Editing a nanobody against ribosomal protein L22

An asparagine sits on a helix of the bacterial 50S ribosomal protein L22, offering an amide that can both donate and accept hydrogen bonds. The site it belongs to also includes a hydrophobic patch and several charged side chains. Here a script edits a nanobody against that site, always working from the best design so far. Every structure and binding effect is computed rather than measured.

The target sequence: MMSSKVMPRSKGLNLRCKPQMINRAAHRVRGMAVSDAILRLTSQNDKASRLLLKLLNEAIANAEHNLELPSASLFVSCINVGKGVAMKRFRPVMRGMAHKYKKRTTNVEIILGTGEANG

The starting nanobody: EVQLVESGGGLVQAGGSLRLSCVASGIDISYDMLAWYRQPPGNERDWVATIMHSITVYADSVKGRFTVSRDNAKNTLYLQMNSLEPEDTATYYCWDLDYEIWGQGTLVTVSS

The two are predicted to dock like this:
């Protein structure tokens, strides 16, 4: 049997936050120990940071309950950000036309690793 | 119907200790991310401490003096405050991220 590496993770589908905003928040915490990531995201207190905190909470729960990993050893290994379903919307414009635009959503996956951040 | 209620505040001398409680009703907070904030007189609300599962994180100004904990059987979040300084004077609020609700606050006054 080939060995496999199981990494704790969580997923959020079609989150009501633009991919750009999620990516910005994610960049600030990639590679951090989970305690440092919680500190950074808590201090930002914006919508993207709150969504990442909820996903981080779920990923930590998976690590502790399903994989029995100590949370003190966890770090943010990867945050994958992708496009979710886009919703078509209309807005009035001052130049006499209504413009169709899209309200974008975001799919996010947080994957945790074990060990120190250098490793 | 969902409520967080803080208690345990009061007047205490510098160097003293207090234990704040935040009791939740209408929700179960056992797995929520919970935090304490404080608002000093005339200032903005500042973050103090957060608990997420077994992980606790603290603002630099309170590290080593404050301890956050929870009792899931009582649906209660605690803040143990030791070695209190006059600068710790503030109204203390608990916050539940998952439901995005605040408590009403409890006033802590530290006198010299």
């Amino acid at each position: 049997m080939m060995s496999s590496k199981v990494m704790p993770r969580s997923k959020g589908l079609n989150l009501r936050c633009k991919p750009q905003m999620i990516n910005r928040a994610a960049h600030r915490v990639r590679g951090m120990a989970v305690s440092d990531a919680i500190l950074r995201l808590t201090s930002q207190n914006d919508k993207a940071s709150r969504l990442l905190l909820k996903l981080l909470n779920e990923a930590i729960a998976n690590a502790e309950h399903n994989l029995e990993l100590p949370s003190a050893s966890l770090f943010v290994s990867c945050i994958n950000v992708g496009k979710g379903v886009a919703m078509k919307r209309f807005r009035p414009v001052m130049r006499g036309m209504a413009h169709k635009y899209k309200k974008r959503t975001t799919n996010v996956e947080i994957i945790l690793g074990t060990g120190e951040a250098n490793g | 119907e969902v409520q967080l209620v803080e208690s345990g505040g009061g007047l205490v001398q510098a160097g003293g200790s207090l234990r704040l409680s935040c009791v939740a009703s209408g929700i179960d907070i056992s797995y929520d991310m919970l935090a304490w904030y404080r608002q000093p007189p005339g200032n903005e609300r500042d973050w103090v401490a957060t608990i997420m599962h077994s992980i606790t994180v603290y603002a630099d100004s309170v590290k080593g003096r404050f301890t956050v904990s929870r009792d899931n059987a009582k649906n209660t979040l605690y803040l143990q405050m030791n070695s209190l300084e006059p600068e710790d004077t503030a109204t203390y609020y608990c916050w539940d991220l998952d439901y995005e609700i605040w408590g009403q606050g409890t006033l802590v006054t530290v006198s010299s």

At the start, the binder's Tyr31 backbone and His53 hydrogen-bond to target Asn57. Its CDR2 loop covers the hydrophobic patch around target Ile38 and Ile60, while CDR3 meets target Arg50 and Lys54.

Which direction does predicted binding move with p.Leu97Asp? Downward. In CDR3, Leu97 rests against target Arg50, Leu53 and Lys54. Aspartate forms salt bridges with both basic residues and a backbone hydrogen bond to Lys54, but the packing disappears, as does binder Glu100's bridge to Lys54. The new charge pairs apparently don't repay those losses, and leucine stays.

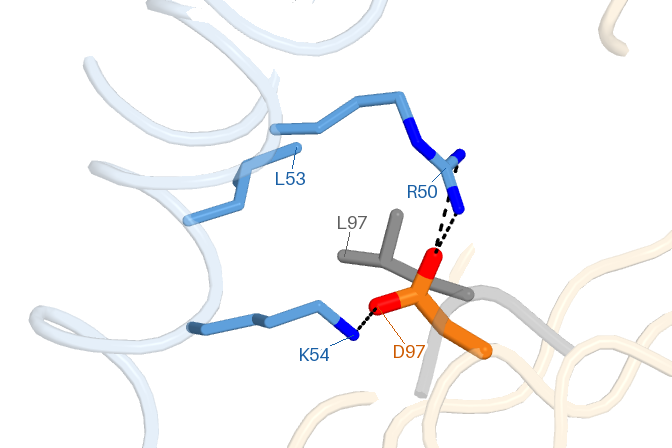
The p.Leu97Asp edit, with the old side chain gray, the new one orange, and target Arg50, Leu53 and Lys54 blue. Throughout, dashed lines are the polar contacts of just the one model drawn; the text goes by what most predictions agree on, which may be fewer bonds.

Should p.Thr50Tyr + p.Ser54His + p.Ile55Tyr be considered a gain-of-binding mutant? No, it is predicted to lose heavily. Binder Ser54 had hydrogen-bonded to target Glu64 and Ser71, Ile55 had filled the hydrophobic patch, and Thr50 had grazed its edge. The mutant has no reliable placement, perhaps because the added rings crowd CDR2.

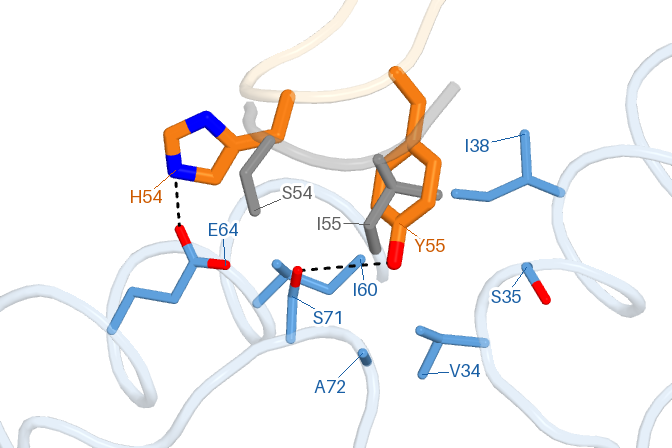
The p.Ile55Tyr and p.Ser54His edits beside target Val34, Ile38, Ile60, Glu64 and Ser71.

What verdict describes the predicted binding consequence of p.Met33Val + p.His53Gly? Improvement. In CDR1, position 33 shifts its packing from target Leu53 to Asn57, while glycine gives up histidine's hydrogen bonds and packing. Binder Met52 now reaches target Leu53, and binder Val57 reaches target Ile38, suggesting that smaller side chains let the loops settle differently. Neither edit can be credited alone, and both carry forward.

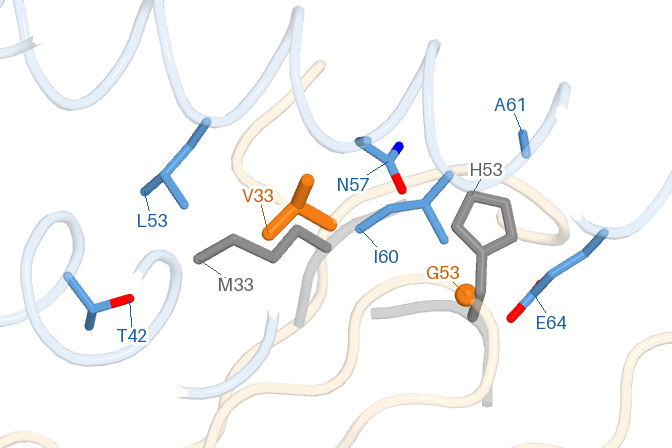
The p.His53Gly and p.Met33Val edits near target Leu53, Asn57, Ile60 and Ala61.

Could p.Met52Phe boost binding? No, the prediction is a sharp reduction. In CDR2, Met52 lies among target Ile38, Leu53, Leu56, Asn57 and Ile60. Phenylalanine is also hydrophobic, but a rigid ring may not fit where a flexible chain does, and no convincing complex emerges.

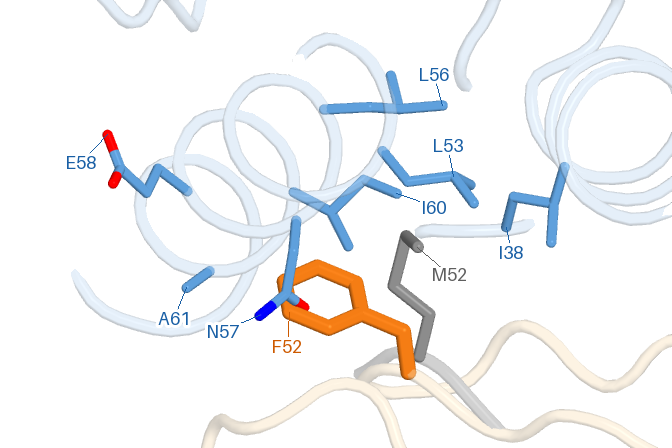
The p.Met52Phe edit laid onto the earlier pose, among target Ile38, Leu53, Leu56, Asn57 and Ile60.

Which way does modelled binding go with p.Val33Leu + p.Tyr58Leu + p.Asp98Ser? Down. Binder Leu33 touches target Leu53 instead of Asn57, as the original methionine did. Binder positions 58 and 98 lose their faint contacts with the target. A shorter side chain may suit position 33, though this mutant doesn't isolate it.

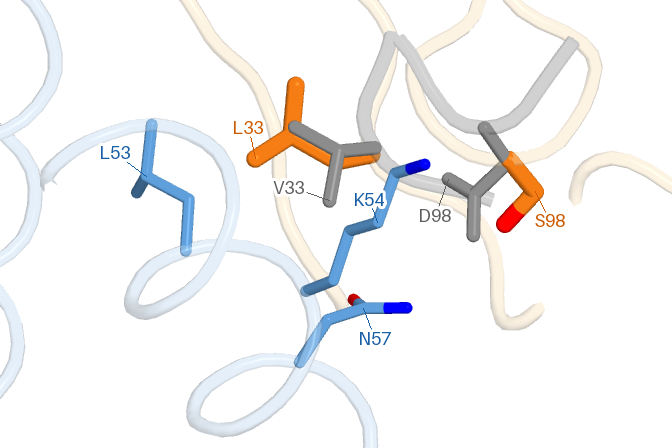
The p.Val33Leu and p.Asp98Ser edits with target Leu53, Lys54 and Asn57.

Does p.Ser54Gln + p.Val57Gly + p.Leu97Asp count as a gain? No, expected binding falls steeply. The edits lengthen the partner of target Glu64 and Ser71, remove a side chain lying against target Ser35 and Ile38, and repeat the aspartate that hurt alone. Without a trustworthy structure, the new contacts are unknown.

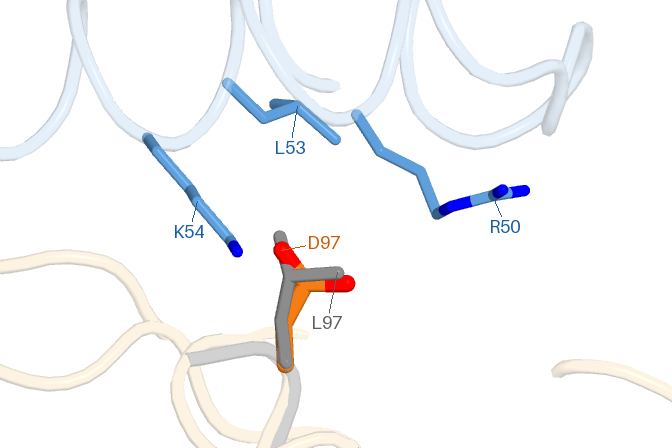
The p.Leu97Asp edit laid onto the earlier pose, beside target Arg50, Leu53 and Lys54.

What is the computed effect of p.Gly53Gln? Improvement. Glycine only brushed the target, whereas glutamine hydrogen-bonds to target Asn57 and lies against it, Ile60 and Ala61. Its amide is a natural partner for asparagine, and its methylene groups can cover the hydrophobic neighbors, which plausibly explains the gain. Gln53 joins the best design so far.

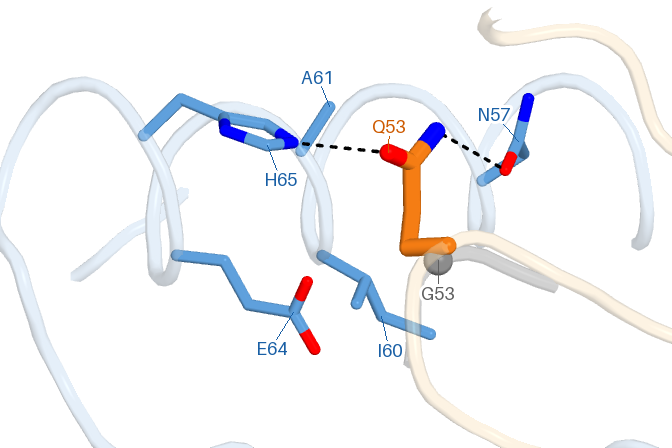
The p.Gly53Gln edit facing target Asn57, Ile60 and Ala61.

Might p.Tyr31Lys + p.Gln53Leu + p.Val57Asp strengthen binding? No, it is predicted to weaken greatly, with no dependable binding geometry. Leucine cannot make glutamine's side-chain hydrogen bond to target Asn57, and aspartate would bring a charge near target Ile38. Either could contribute, as could the new lysine in CDR1.

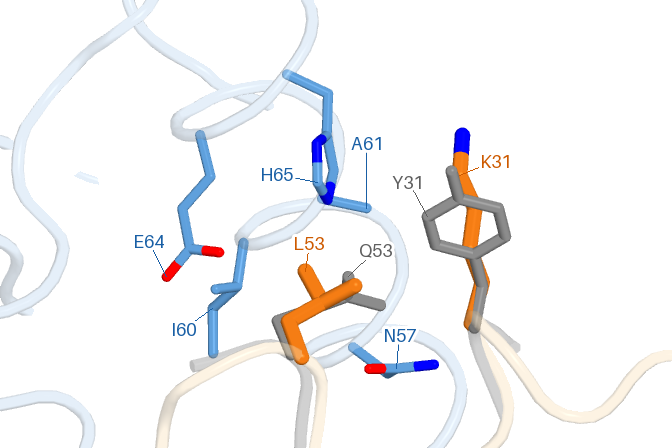
The p.Gln53Leu and p.Tyr31Lys edits laid onto the earlier pose, near target Asn57, Ile60 and Ala61.

Where does predicted binding head with p.Thr50Phe + p.Ser54Phe + p.Ile55Leu? Far downward. Phenylalanine lacks the hydroxyl that binder Ser54 offers target Glu64 and Ser71, and the other edits reshape the surface facing target Ile38. The complex is again uncertain, consistent with limited room for rings here.

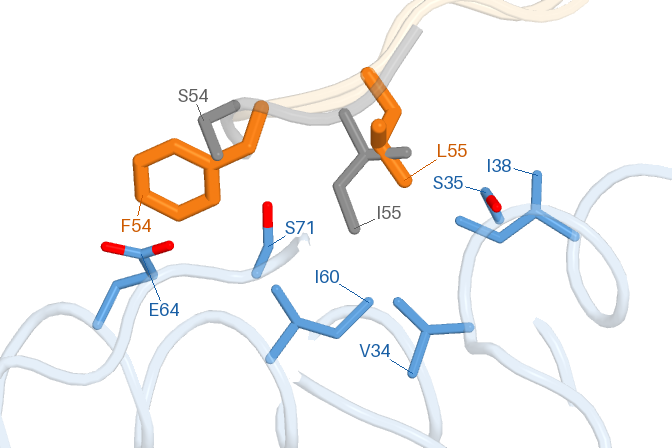
The p.Ile55Leu and p.Ser54Phe edits with target Val34, Ile38, Ile60, Glu64 and Ser71.

Is p.Asp32His a gain-of-binding edit? No, it is about neutral in the prediction. Either side chain only skims target Asn57, so this CDR1 position probably contributes little. Asp32 stays.

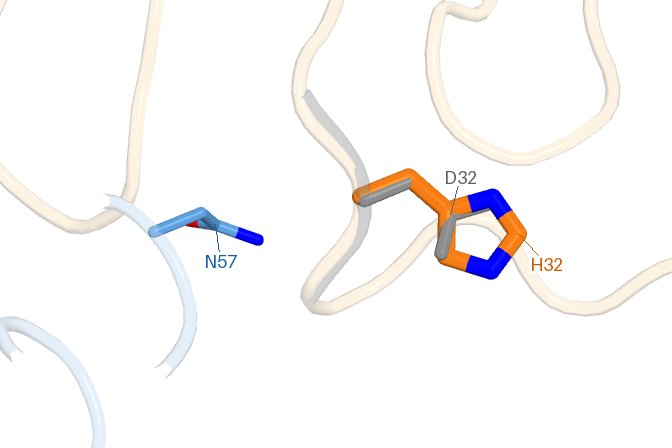
The p.Asp32His edit beside target Asn57.

What binding change is expected from p.Asp32Asn + p.Tyr58Phe? Essentially none. Before and after, binder position 32 grazes target Asn57 and position 58 grazes target Leu39. The lost charge and hydroxyl seem dispensable, and neither edit is kept.

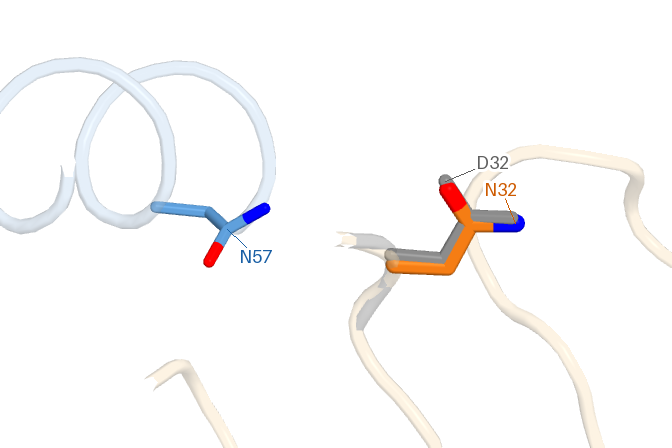
The p.Asp32Asn edit beside target Asn57.

Could p.Tyr31Gln + p.Val33Leu + p.Ile55Leu tighten binding? No, a large drop is predicted. Position 31 keeps its backbone hydrogen bond to target Asn57, but Leu33 again moves to target Leu53. Binder Leu55 holds target Val34 and Ser71 while losing Ser35, Ile38 and Ile60. New packing between binder Trp95 and target Arg50 apparently cannot compensate.

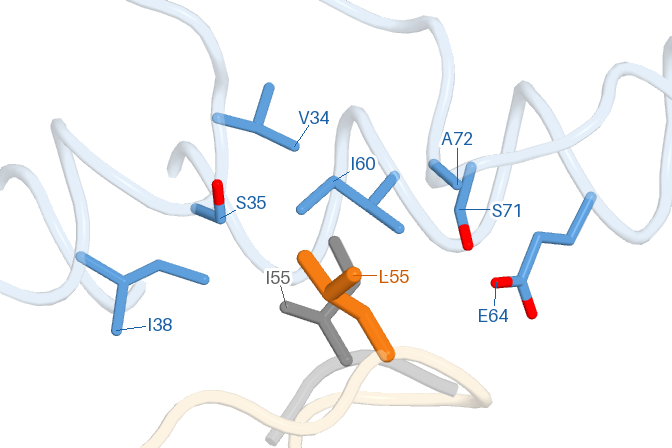
The p.Ile55Leu edit among target Val34, Ser35, Ile38, Ile60 and Ser71.

Which direction does computed binding take with p.Asp32Pro + p.Ile55Leu + p.Asp98Gly? Downward. Binder Leu55 again misses target Ser35 and Ile60, suggesting that isoleucine's branching fits this patch better. Positions 32 and 98 had little contact to lose, though proline and glycine could alter their loops. Binder Glu100 gains a salt bridge to target Arg50 without rescuing the mutant.

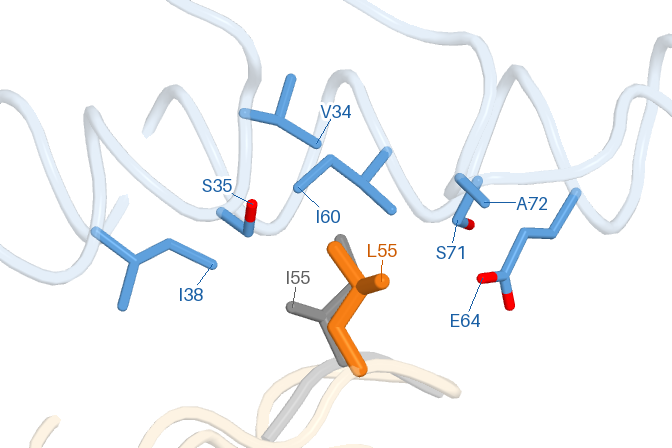
The p.Ile55Leu edit facing target Val34, Ser35, Ile38, Ile60 and Ser71.

Should p.Tyr31His + p.Met52Phe + p.Ile55Val be called a gain? No, modelled binding is far poorer, and the binder cannot be placed with confidence. Phe52 was already damaging alone, so it may suffice to explain this. The effects of shortening binder Ile55 and replacing Tyr31 remain hidden.

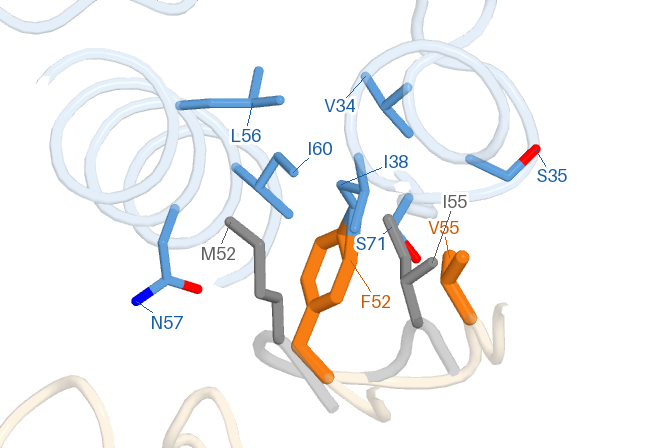
The p.Met52Phe and p.Ile55Val edits near target Val34, Ile38, Leu56, Asn57 and Ile60.

What word sums up the prediction for p.Gln53Tyr + p.Ser54Pro + p.Leu97Val? Decline, and a large one. Tyr53 makes no lasting contact, Pro54 touches target Glu64 and Ser71 without hydrogen bonds, and Val97 retains only target Arg50. Binder Met52 also loses target Leu53, and binder Ile55 loses target Ile60. These losses seem to outweigh binder Thr50's new hydrogen bond and packing with target Thr42.

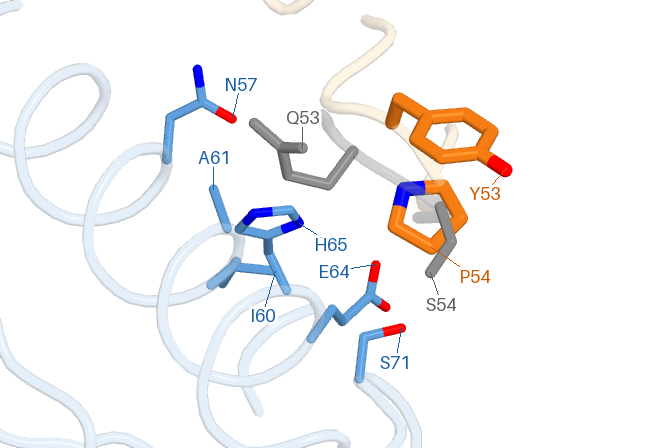
The p.Gln53Tyr and p.Ser54Pro edits with target Asn57, Ile60, Glu64 and Ser71.

Could p.Tyr31Val + p.Met52Val + p.Leu97Asn boost binding? Yes, it is predicted to. Val31 preserves the backbone hydrogen bond to target Asn57, Val52 keeps a smaller footprint on target Ile38 and Asn57, and Asn97 rests against target Arg50 and hydrogen-bonds to its backbone. Binder Trp47 and Thr50 gain hydrogen bonds to target Thr42, perhaps because reduced bulk allows a closer approach. The edits share the credit, and all are kept.

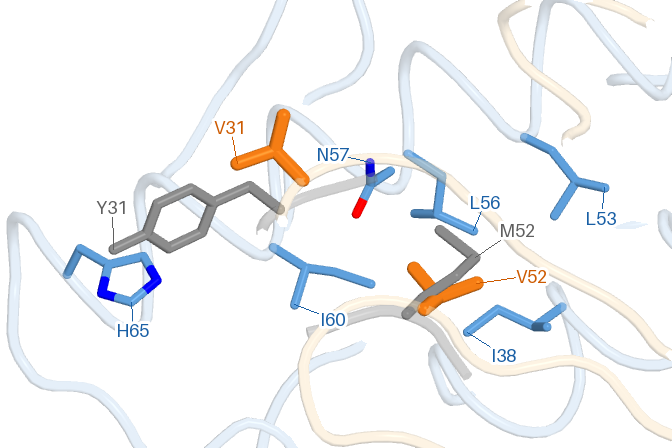
The p.Met52Val and p.Tyr31Val edits near target Ile38, Leu53, Asn57 and Ile60.

That mutant is the best design overall, with a confidently modelled interface and far better predicted binding than the start. It carries p.Tyr31Val + p.Met33Val + p.Met52Val + p.His53Gln + p.Leu97Asn.

Its sequence: EVQLVESGGGLVQAGGSLRLSCVASGIDISVDVLAWYRQPPGNERDWVATIVQSITVYADSVKGRFTVSRDNAKNTLYLQMNSLEPEDTATYYCWDNDYEIWGQGTLVTVSS

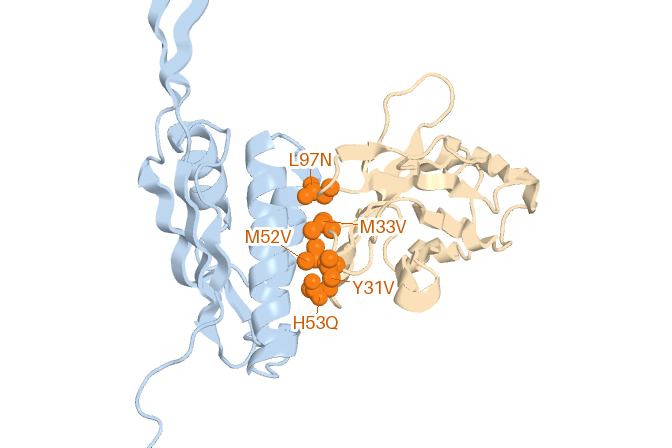
The final complex, with the target pale blue, the binder pale orange and the changed side chains as orange spheres.

The predictions favor a binder that surrounds target Asn57 with a backbone hydrogen bond from position 31, compact valines at 33 and 52, and glutamine at 53. They favor keeping Ser54 for target Glu64 and Ser71, and binder Ile55 and Val57 for the hydrophobic patch. Framework Trp47 and CDR2 Thr50 supply hydrogen bonds to target Thr42. In CDR3, neutral Asn97 and acidic Glu100 engage target Arg50, while Asp98 rests against target Lys54.

The clearest things to avoid are phenylalanine at binder position 52 and aspartate at 97, each predicted to weaken binding alone. Combined edits also argue, less directly, against rings at 50 and 54, leucine at 33, and replacing Ile55 or Val57. On this surface, the predictions favor close fit and well-placed hydrogen bonds over added bulk or charge.